A tyrosine on one of the target's helices offers a binder both an aromatic ring to lean against and a hydroxyl for hydrogen bonding. The target is an ACB domain-containing protein from land plants (Embryophyta), and the binder is a nanobody.

Target sequence: MGLQEDFEDHAEKAKTLPENTSNESKLILYGLYKQATVGDVNTSRPGIFNQRDRAKWDAWKAVEGKSKEEAMSDYITKVKQLQEEAAAAGAS

Starting nanobody: QVQLQESGGGLEQPGGSLRLSCATSGVFPFIHSMGWYRQAPGKQRELVATFEHVIFEDYADFVEGRFTISRDNAKNTVYLQMNGLRPEDTAVYYCHAVTSARGSSRGYDYWGQGTQVTVSS

Computed backbone of the complex, before any changes:
């Protein structure tokens, strides 16, 4: 299974993360997802009245410079980490 | 190829509620986003709400907290709960998806046929 396909599998797995997954973690996944699928941020930062859009853009900007392959690998690692945390919380 | 099927439209009174559904069928490529657009007669199609993959809902300003987008991952279905309906919400509501083939980064847009929402005064 190639890296692209492994990335896609973990993006599907991310849909099953608990609703109480932190917004910080969701933003990390979003930024890595955009870097993996688009590459470096290519839009201007949204205006101050669009705070949700600004947070998403900032998360994407934060991973600028990572190759698409690095972003895919980091995304996969983050999903696995969140899945393990969710499983540990449910087991306790 | 993805096929999108909307349902749940209809006639409602001001202040009423409707729940729209958009189901996917056919070959299931990787889905990057799904959401809803609307088009009133004589107007341009405009975004209502979108789910960007797994993480965030975005809403148009005119929604003003009245609509909620949600999903059922087991059924590959996205919903739009419409509360506090107003006559200006009268439009055809279209489901929209951005997809790619498995292992491809090239995205494609798909549209449903639309479902009519009518809010009488």
């Amino acid at each position: 299974m190639g890296l692209q396909e492994d990335f896609e599998d973990h993006a599907e797995k991310a849909k099953t993360l608990p609703e109480n997954t932190s917004n910080e973690s969701k933003l990390i996944l979003y930024g890595l997802y955009k870097q993996a699928t688009v590459g470096d941020v290519n839009t201007s930062r949204p205006g101050i009245f669009n705070q949700r859009d600004r947070a998403k853009w900032d998360a994407w900007k934060a991973v600028e410079g990572k190759s698409k392959e690095e972003a895919m690998s980091d995304y996969i690692t983050k999903v696995k980490q969140l899945q393990e945390e969710a499983a540990a919380a449910g087991a306790s | 190829q993805v096929q999108l099927q909307e349902s749940g439209g209809g006639l409602e009174q001001p202040g009423g509620s409707l729940r729209l559904s958009c189901a996917t069928s056919g070959v299931f490529p990787f889905i990057h986003s799904m959401g809803w657009y609307r088009q009133a007669p004589g107007k341009q199609r405009e975004l209502v709400a979108t789910f960007e993959h797994v993480i965030f809902e975005d809403y148009a300003d005119f929604v003003e907290g009245r609509f909620t987008i949600s999903r059922d991952n087991a059924k590959n279905t996205v919903y739009l709960q419409m509360n506090g309906l107003r006559p200006e919400d009268t439009a055809v509501y279209y489901c929209h998806a951005v997809t790619s083939a498995r292992g491809s980064s090239r995205g494609y847009d798909y549209w449903g046929q639309g479902t009519q929402v009518t809010v009488s005064s």

Numbering runs sequentially along each chain, without an antibody scheme. That tyrosine, Tyr33, meets the binder's CDR1 and CDR2 loops. CDR2 also reaches target Tyr30 and the basic Arg52 and Lys56, while CDR3 faces the target's acidic Glu5, Glu8 and Asp9. Every structure and binding effect described here is computed, not measured. Each mutant is built on, and compared with, the best design so far, called the incumbent.

## Mutant 1: D58S/G103L/S104A

Binder Asp58, in CDR2, forms a salt bridge with target Lys56 but lies near the like-charged Asp53. In CDR3, the Gly103 backbone hydrogen-bonds to target Glu8, and Ser104 grazes target Gln4 and Glu8. Replacing all three gives a poorer predicted binder. Its pose is uncertain, and no single mutation can be blamed.

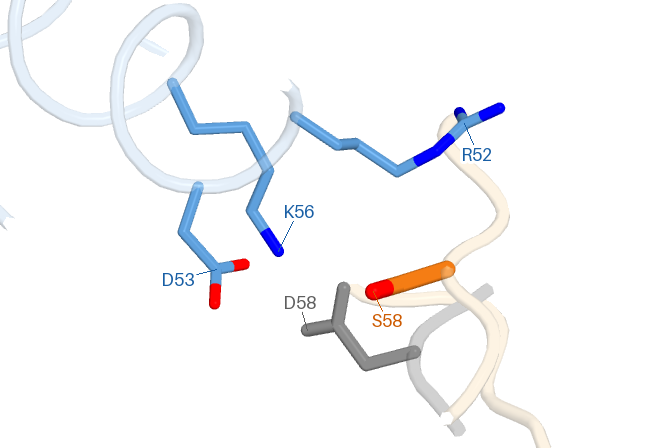
D58S beside target Arg52, Asp53 and Lys56, with the old side chain gray, the new one orange and target residues blue. Each close-up shows one of several predicted models, with close polar atoms joined by dashes; the text follows the consensus of the predictions, so the two can differ.

## Mutant 2: I31W

Binder Ile31, in CDR1, makes no steady contact with the target. With tryptophan there, predicted affinity is essentially unchanged, and the starting design stays. No reliable pose shows whether the larger ring finds a partner.

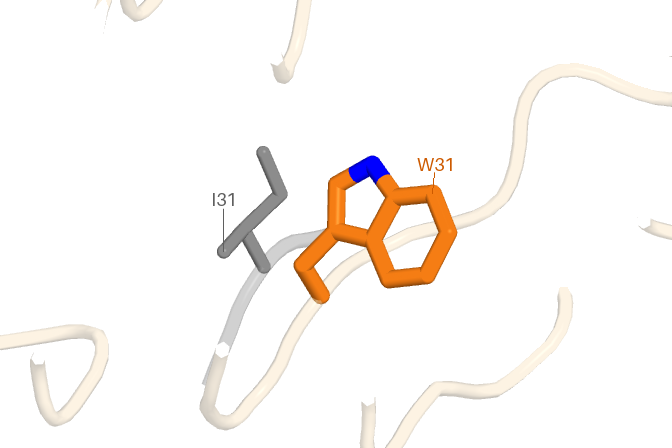
I31W, with no target residue near enough to draw.

## Mutant 3: I55V

Ile55 of CDR2 rests against target Lys26. The valine mutant ranks about the same and is not kept. Valine still touches Lys26, suggesting that a shorter branched side chain can do the same job.

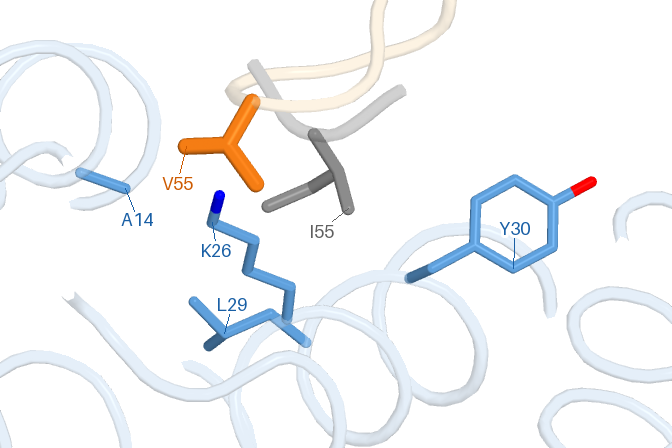
I55V among target Ala14, Lys26, Leu29 and Tyr30.

## Mutant 4: E57I

Glu57 of CDR2 holds target Arg52 through a salt bridge and a backbone hydrogen bond. Isoleucine is predicted to stabilize the complex, and this mutant becomes the incumbent.

The backbone bond survives, though this salt bridge goes, as does one between binder Glu52 and target Lys34. Binder His53 gains packing against target Tyr30 and Lys34, and binder Val54 against target Ala11. A β-branched residue may favor a loop shape whose packing outweighs the lost charge pairs.

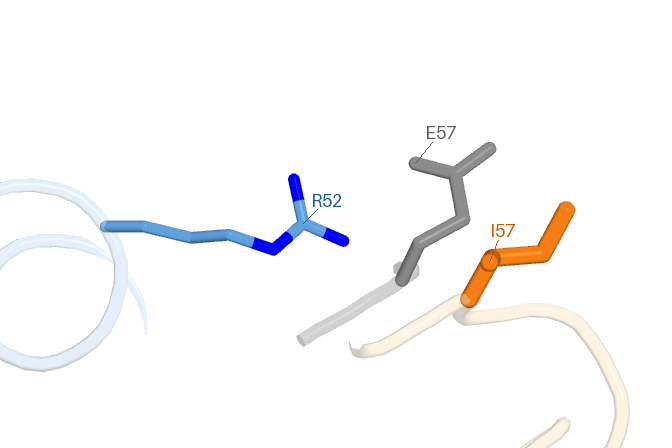
E57I next to target Arg52.

## Mutant 5: F56L

The ring of Phe56, in CDR2, lies against target Lys26, Leu27, Tyr30 and Lys56. Predicted affinity decreases with leucine. The same neighbors remain in reach, so the local contacts do not explain the decline.

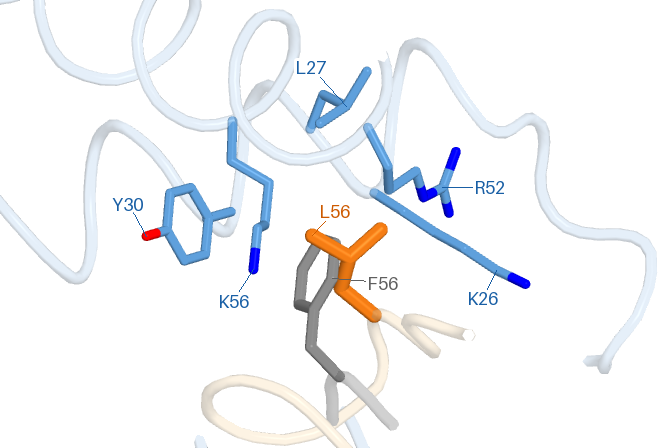
F56L with target Lys26, Leu27, Tyr30, Arg52 and Lys56.

## Mutant 6: F30L

In CDR1, Phe30 covers target Glu8 and Ala11. The leucine mutant ranks worse. It keeps Glu8 but loses Ala11, and binder His53, Ile55 and Arg102 each give up a contact, although others form. In this background, the smaller side chain may seat the loops less well.

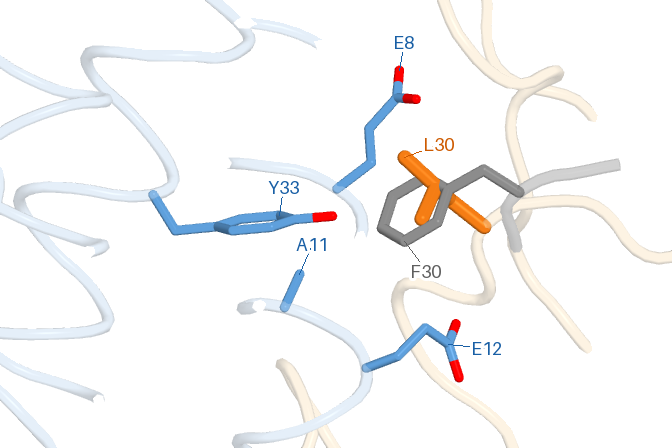
F30L facing target Glu8, Ala11, Glu12 and Tyr33.

## Mutant 7: F30Y

This mutation adds a hydroxyl to the same binder ring over target Glu8 and Ala11. It is predicted to destabilize the complex. The mutant cannot be placed reliably, so a cost for burying the polar group is only a conjecture.

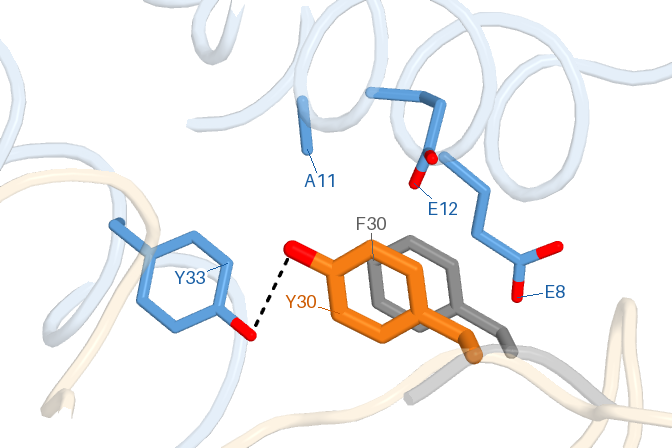
F30Y near target Glu8, Ala11, Glu12 and Tyr33.

## Mutant 8: I31W

Tryptophan again replaces binder Ile31, which still lacks a steady partner, now with E57I present. The result is a poorer predicted binder. Trp31 only brushes target Tyr33, while binder His53 and Phe56 lose target Lys34 and Lys56, respectively. The bulk seems to disturb CDR2 here for little return.

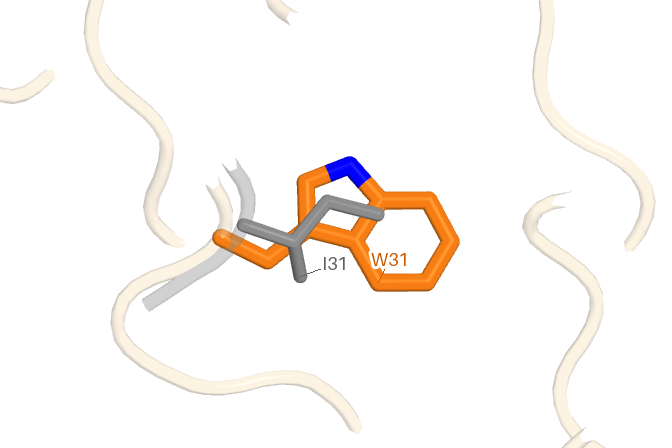
I31W, with no target residue within drawing distance.

## Mutant 9: R102N

Arg102 of CDR3 forms salt bridges with target Glu8 and Asp9, lies along Glu5 and hydrogen-bonds to that residue's backbone. With asparagine, predicted affinity decreases sharply. No dependable pose emerges, but a short, neutral amide probably cannot replace arginine's reach and charge at this acidic patch.

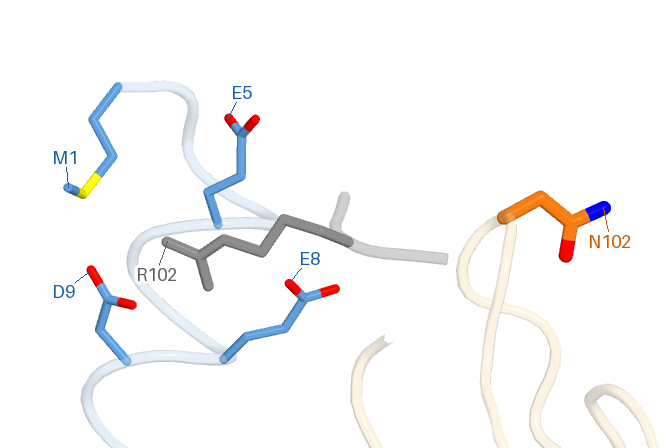
R102N laid onto the incumbent's pose, with target Met1, Glu5, Glu8 and Asp9.

## Mutant 10: F30L/V54G/S104R

Binder Phe30 touches target Glu8 and Ala11, Val54 of CDR2 nestles against target Ala11, Lys15 and Tyr33, and binder Ser104 skims target Gln4 and Glu8. The combination ranks far worse, with its placement unresolved. Glycine would remove nonpolar packing and loosen the loop, but its share of the loss is unknown.

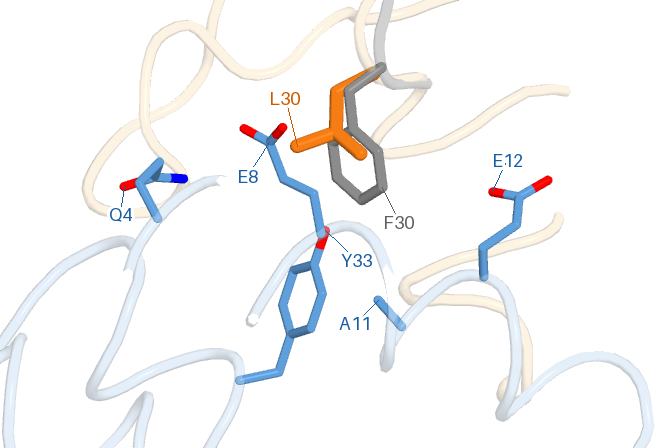
F30L laid onto the incumbent's pose, with target Gln4, Glu8, Ala11, Glu12 and Tyr33.

## Mutant 11: F30R/H53W/S104N

Binder Phe30 and Ser104, both near target Glu8, change along with His53, which CDR2 presses against target Tyr30, Tyr33 and Lys34. Together the mutations are predicted to destabilize the complex severely. Tryptophan might crowd the tyrosines, though without a trustworthy pose or separate mutants the cause stays open.

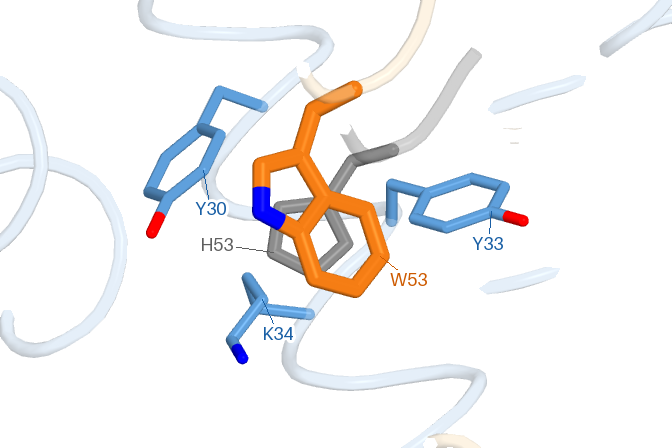
H53W beside target Tyr30, Tyr33 and Lys34.

## Mutant 12: I55M

In the incumbent, binder Ile55 contacts target Ala14 and Leu29. Methionine ranks worse. It lies against target Lys26 instead, and binder His53 and Val54 lose the packing gained with E57I, although His53 finds a hydrogen bond to target Tyr75. Since valine was tolerated earlier, branching may help hold this loop in shape.

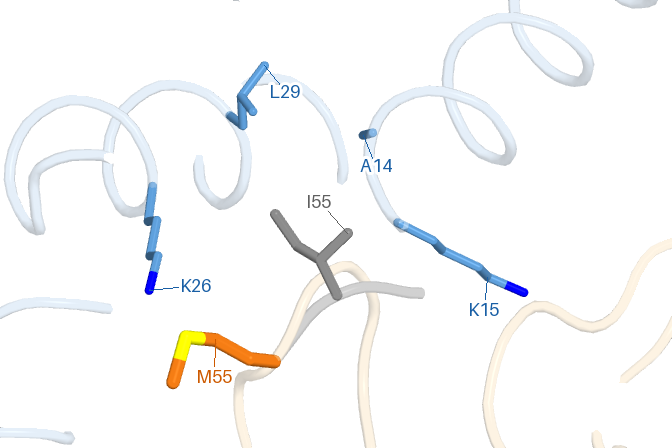
I55M among target Ala14, Lys15, Lys26 and Leu29.

## Mutant 13: H53A/F56L/S105T

Binder His53 meets target Tyr30, Tyr33 and Lys34, and binder Phe56 meets target Lys26, Leu27, Tyr30 and Lys56. Ser105 of CDR3 has no steady partner. Predicted affinity increases greatly, and all three mutations join E57I in the incumbent.

Ala53 retains both tyrosines, Leu56 keeps target Tyr30 and Lys56, and Thr105 just reaches target Gln4. Binder Glu52 and Ile55 gain contact with target Tyr30 and Lys15, respectively. Smaller side chains may let CDR2 settle more comfortably against the helices. F56L alone ranked worse, so the gain presumably comes from its companions or from the combination.

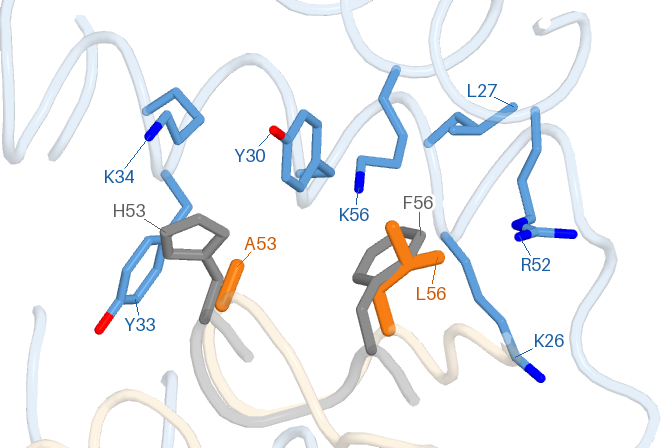
F56L and H53A with target Lys26, Leu27, Tyr30, Tyr33, Lys34, Arg52 and Lys56.

## Mutant 14: F30L

Binder Phe30 now spans target Glu8, Ala11 and Glu12. Leucine gives a better predicted binder and is carried forward.

Leu30 sits against target Phe7 and Glu8. Binder Pro29 gains target Glu8, and binder His32 settles against target Tyr33 and Thr37, although binder Ile55 sheds some packing and Arg102 loses its bridge to target Asp9. The same mutation ranked worse in mutant 6, so the intervening changes probably allow CDR1 a different fit.

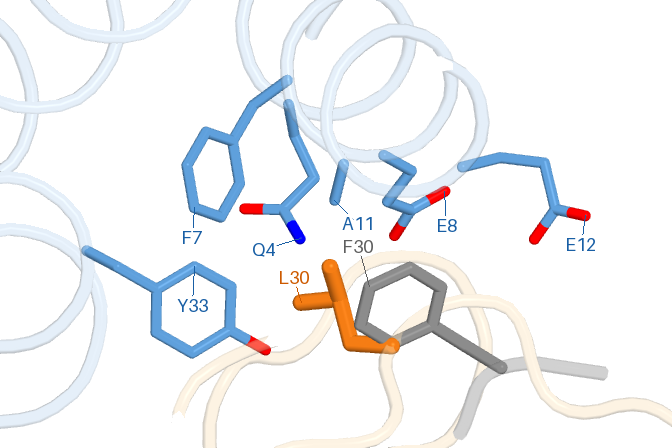
F30L with target Gln4, Phe7, Glu8, Ala11, Glu12 and Tyr33.

## Mutant 15: H32N/V54A/D58V

His32 of CDR1 hydrogen-bonds to target Tyr33 and leans on it and Thr37. Binder Val54 touches target Ala11, Ala14, Lys15 and Tyr33, while binder Asp58 pairs with target Arg52 and Lys56, near Asp53. The triple mutant is a far poorer predicted binder, with no well-defined pose. Hydrogen bonding, packing and charge pairing are all at risk, and their costs cannot be separated.

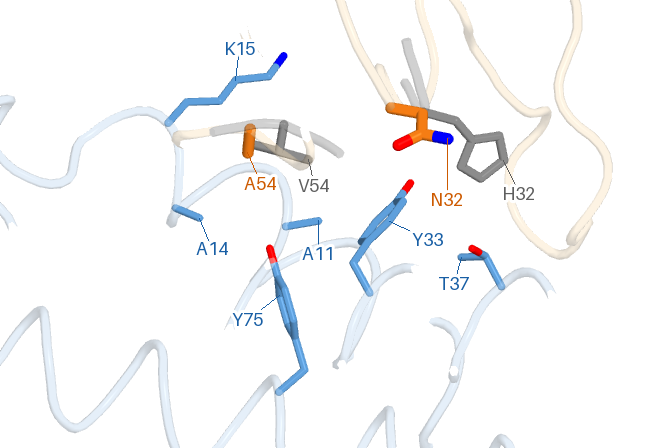
V54A and H32N with target Ala11, Ala14, Lys15, Tyr33, Thr37 and Tyr75.

## Mutant 16: E52R

Glu52 of CDR2 makes only glancing contact with target Tyr30 and Lys56. Reversing its charge is predicted to destabilize the complex greatly. The geometry is uncertain, but a long cation could be repelled by Lys56 or crowd Tyr30.

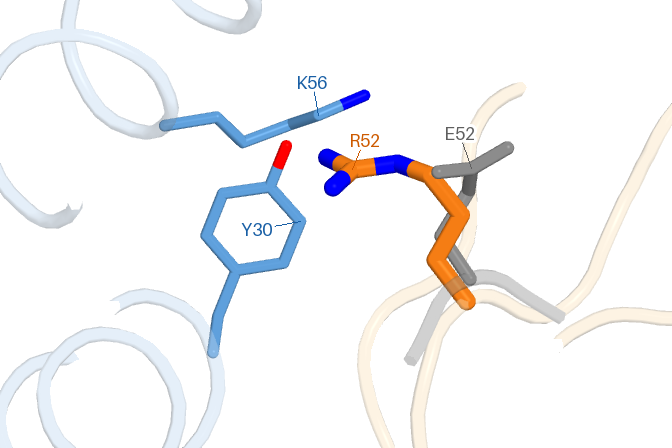
E52R laid onto the incumbent's pose, with target Tyr30 and Lys56.

## Mutant 17: L30F/I55Y/T105I

Binder Leu30 contacts target Phe7 and Glu8, binder Ile55 lies among target Leu17, Lys26 and Leu29, and binder Thr105 rests on target Thr37. This mutant ranks far worse.

Phe30 returns to target Glu8, Ala11 and Glu12, and binder Pro29 and His32 lose their recent packing, even as Arg102 regains target Asp9. Tyr55 trades target Leu17 for Lys15, and Ile105 scarcely reaches Thr37. Undoing F30L plausibly explains part of the decline, but the other mutations may contribute.

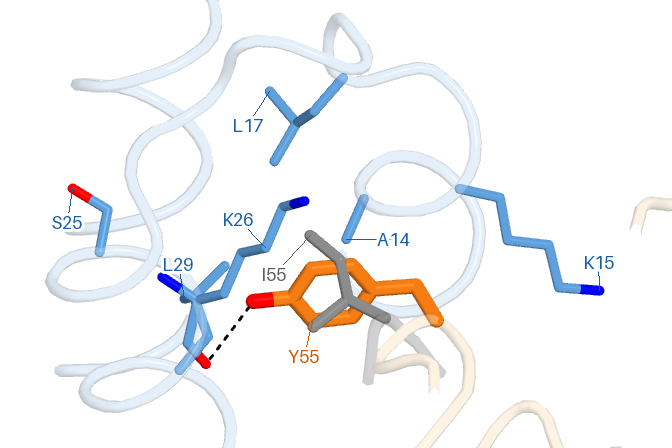
I55Y with target Ala14, Lys15, Leu17, Ser25, Lys26 and Leu29.

## What the predictions favor

The best design is mutant 14, which carries F30L/H53A/F56L/E57I/S105T. It ranks far better than the start, and its interface is modelled with confidence.

Final nanobody: QVQLQESGGGLEQPGGSLRLSCATSGVFPLIHSMGWYRQAPGKQRELVATFEAVILIDYADFVEGRFTISRDNAKNTVYLQMNGLRPEDTAVYYCHAVTSARGSTRGYDYWGQGTQVTVSS

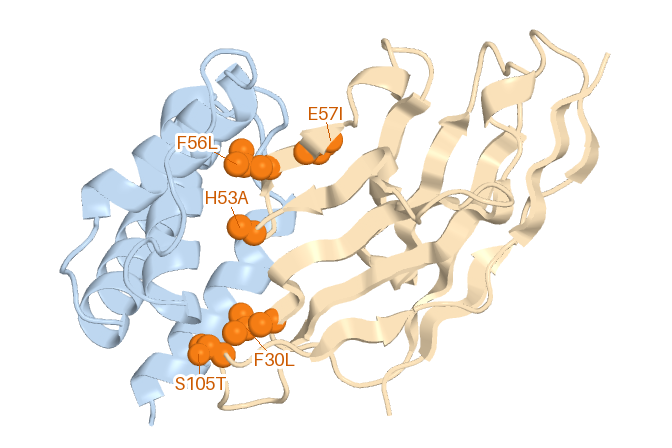
The final complex, with the target pale blue, the binder pale orange and side chains that differ from the start as orange spheres.

The predictions favor a compact, nonpolar CDR2: Ala53 against the target's Tyr30 and Tyr33, branched Val54 and Ile55 against nearby aliphatic surfaces, and Leu56, favored only in company with Ala53 and Thr105. At binder position 57, isoleucine is preferred to glutamate, with the backbone still bonding to target Arg52. In CDR1, His32 bonds to target Tyr33, and leucine suits position 30 once the other mutations are present.

Around this core, the favored charges complement the target's. Binder Arg102 faces target Glu8, binder Asp58 pairs with target Arg52 and Lys56, and binder Glu52 sits near that same lysine. The clearest things to avoid in the binder are asparagine in place of Arg102 and arginine in place of Glu52. Methionine at 55 and tyrosine at 30 carry smaller predicted penalties, and tryptophan at 31 offers no gain.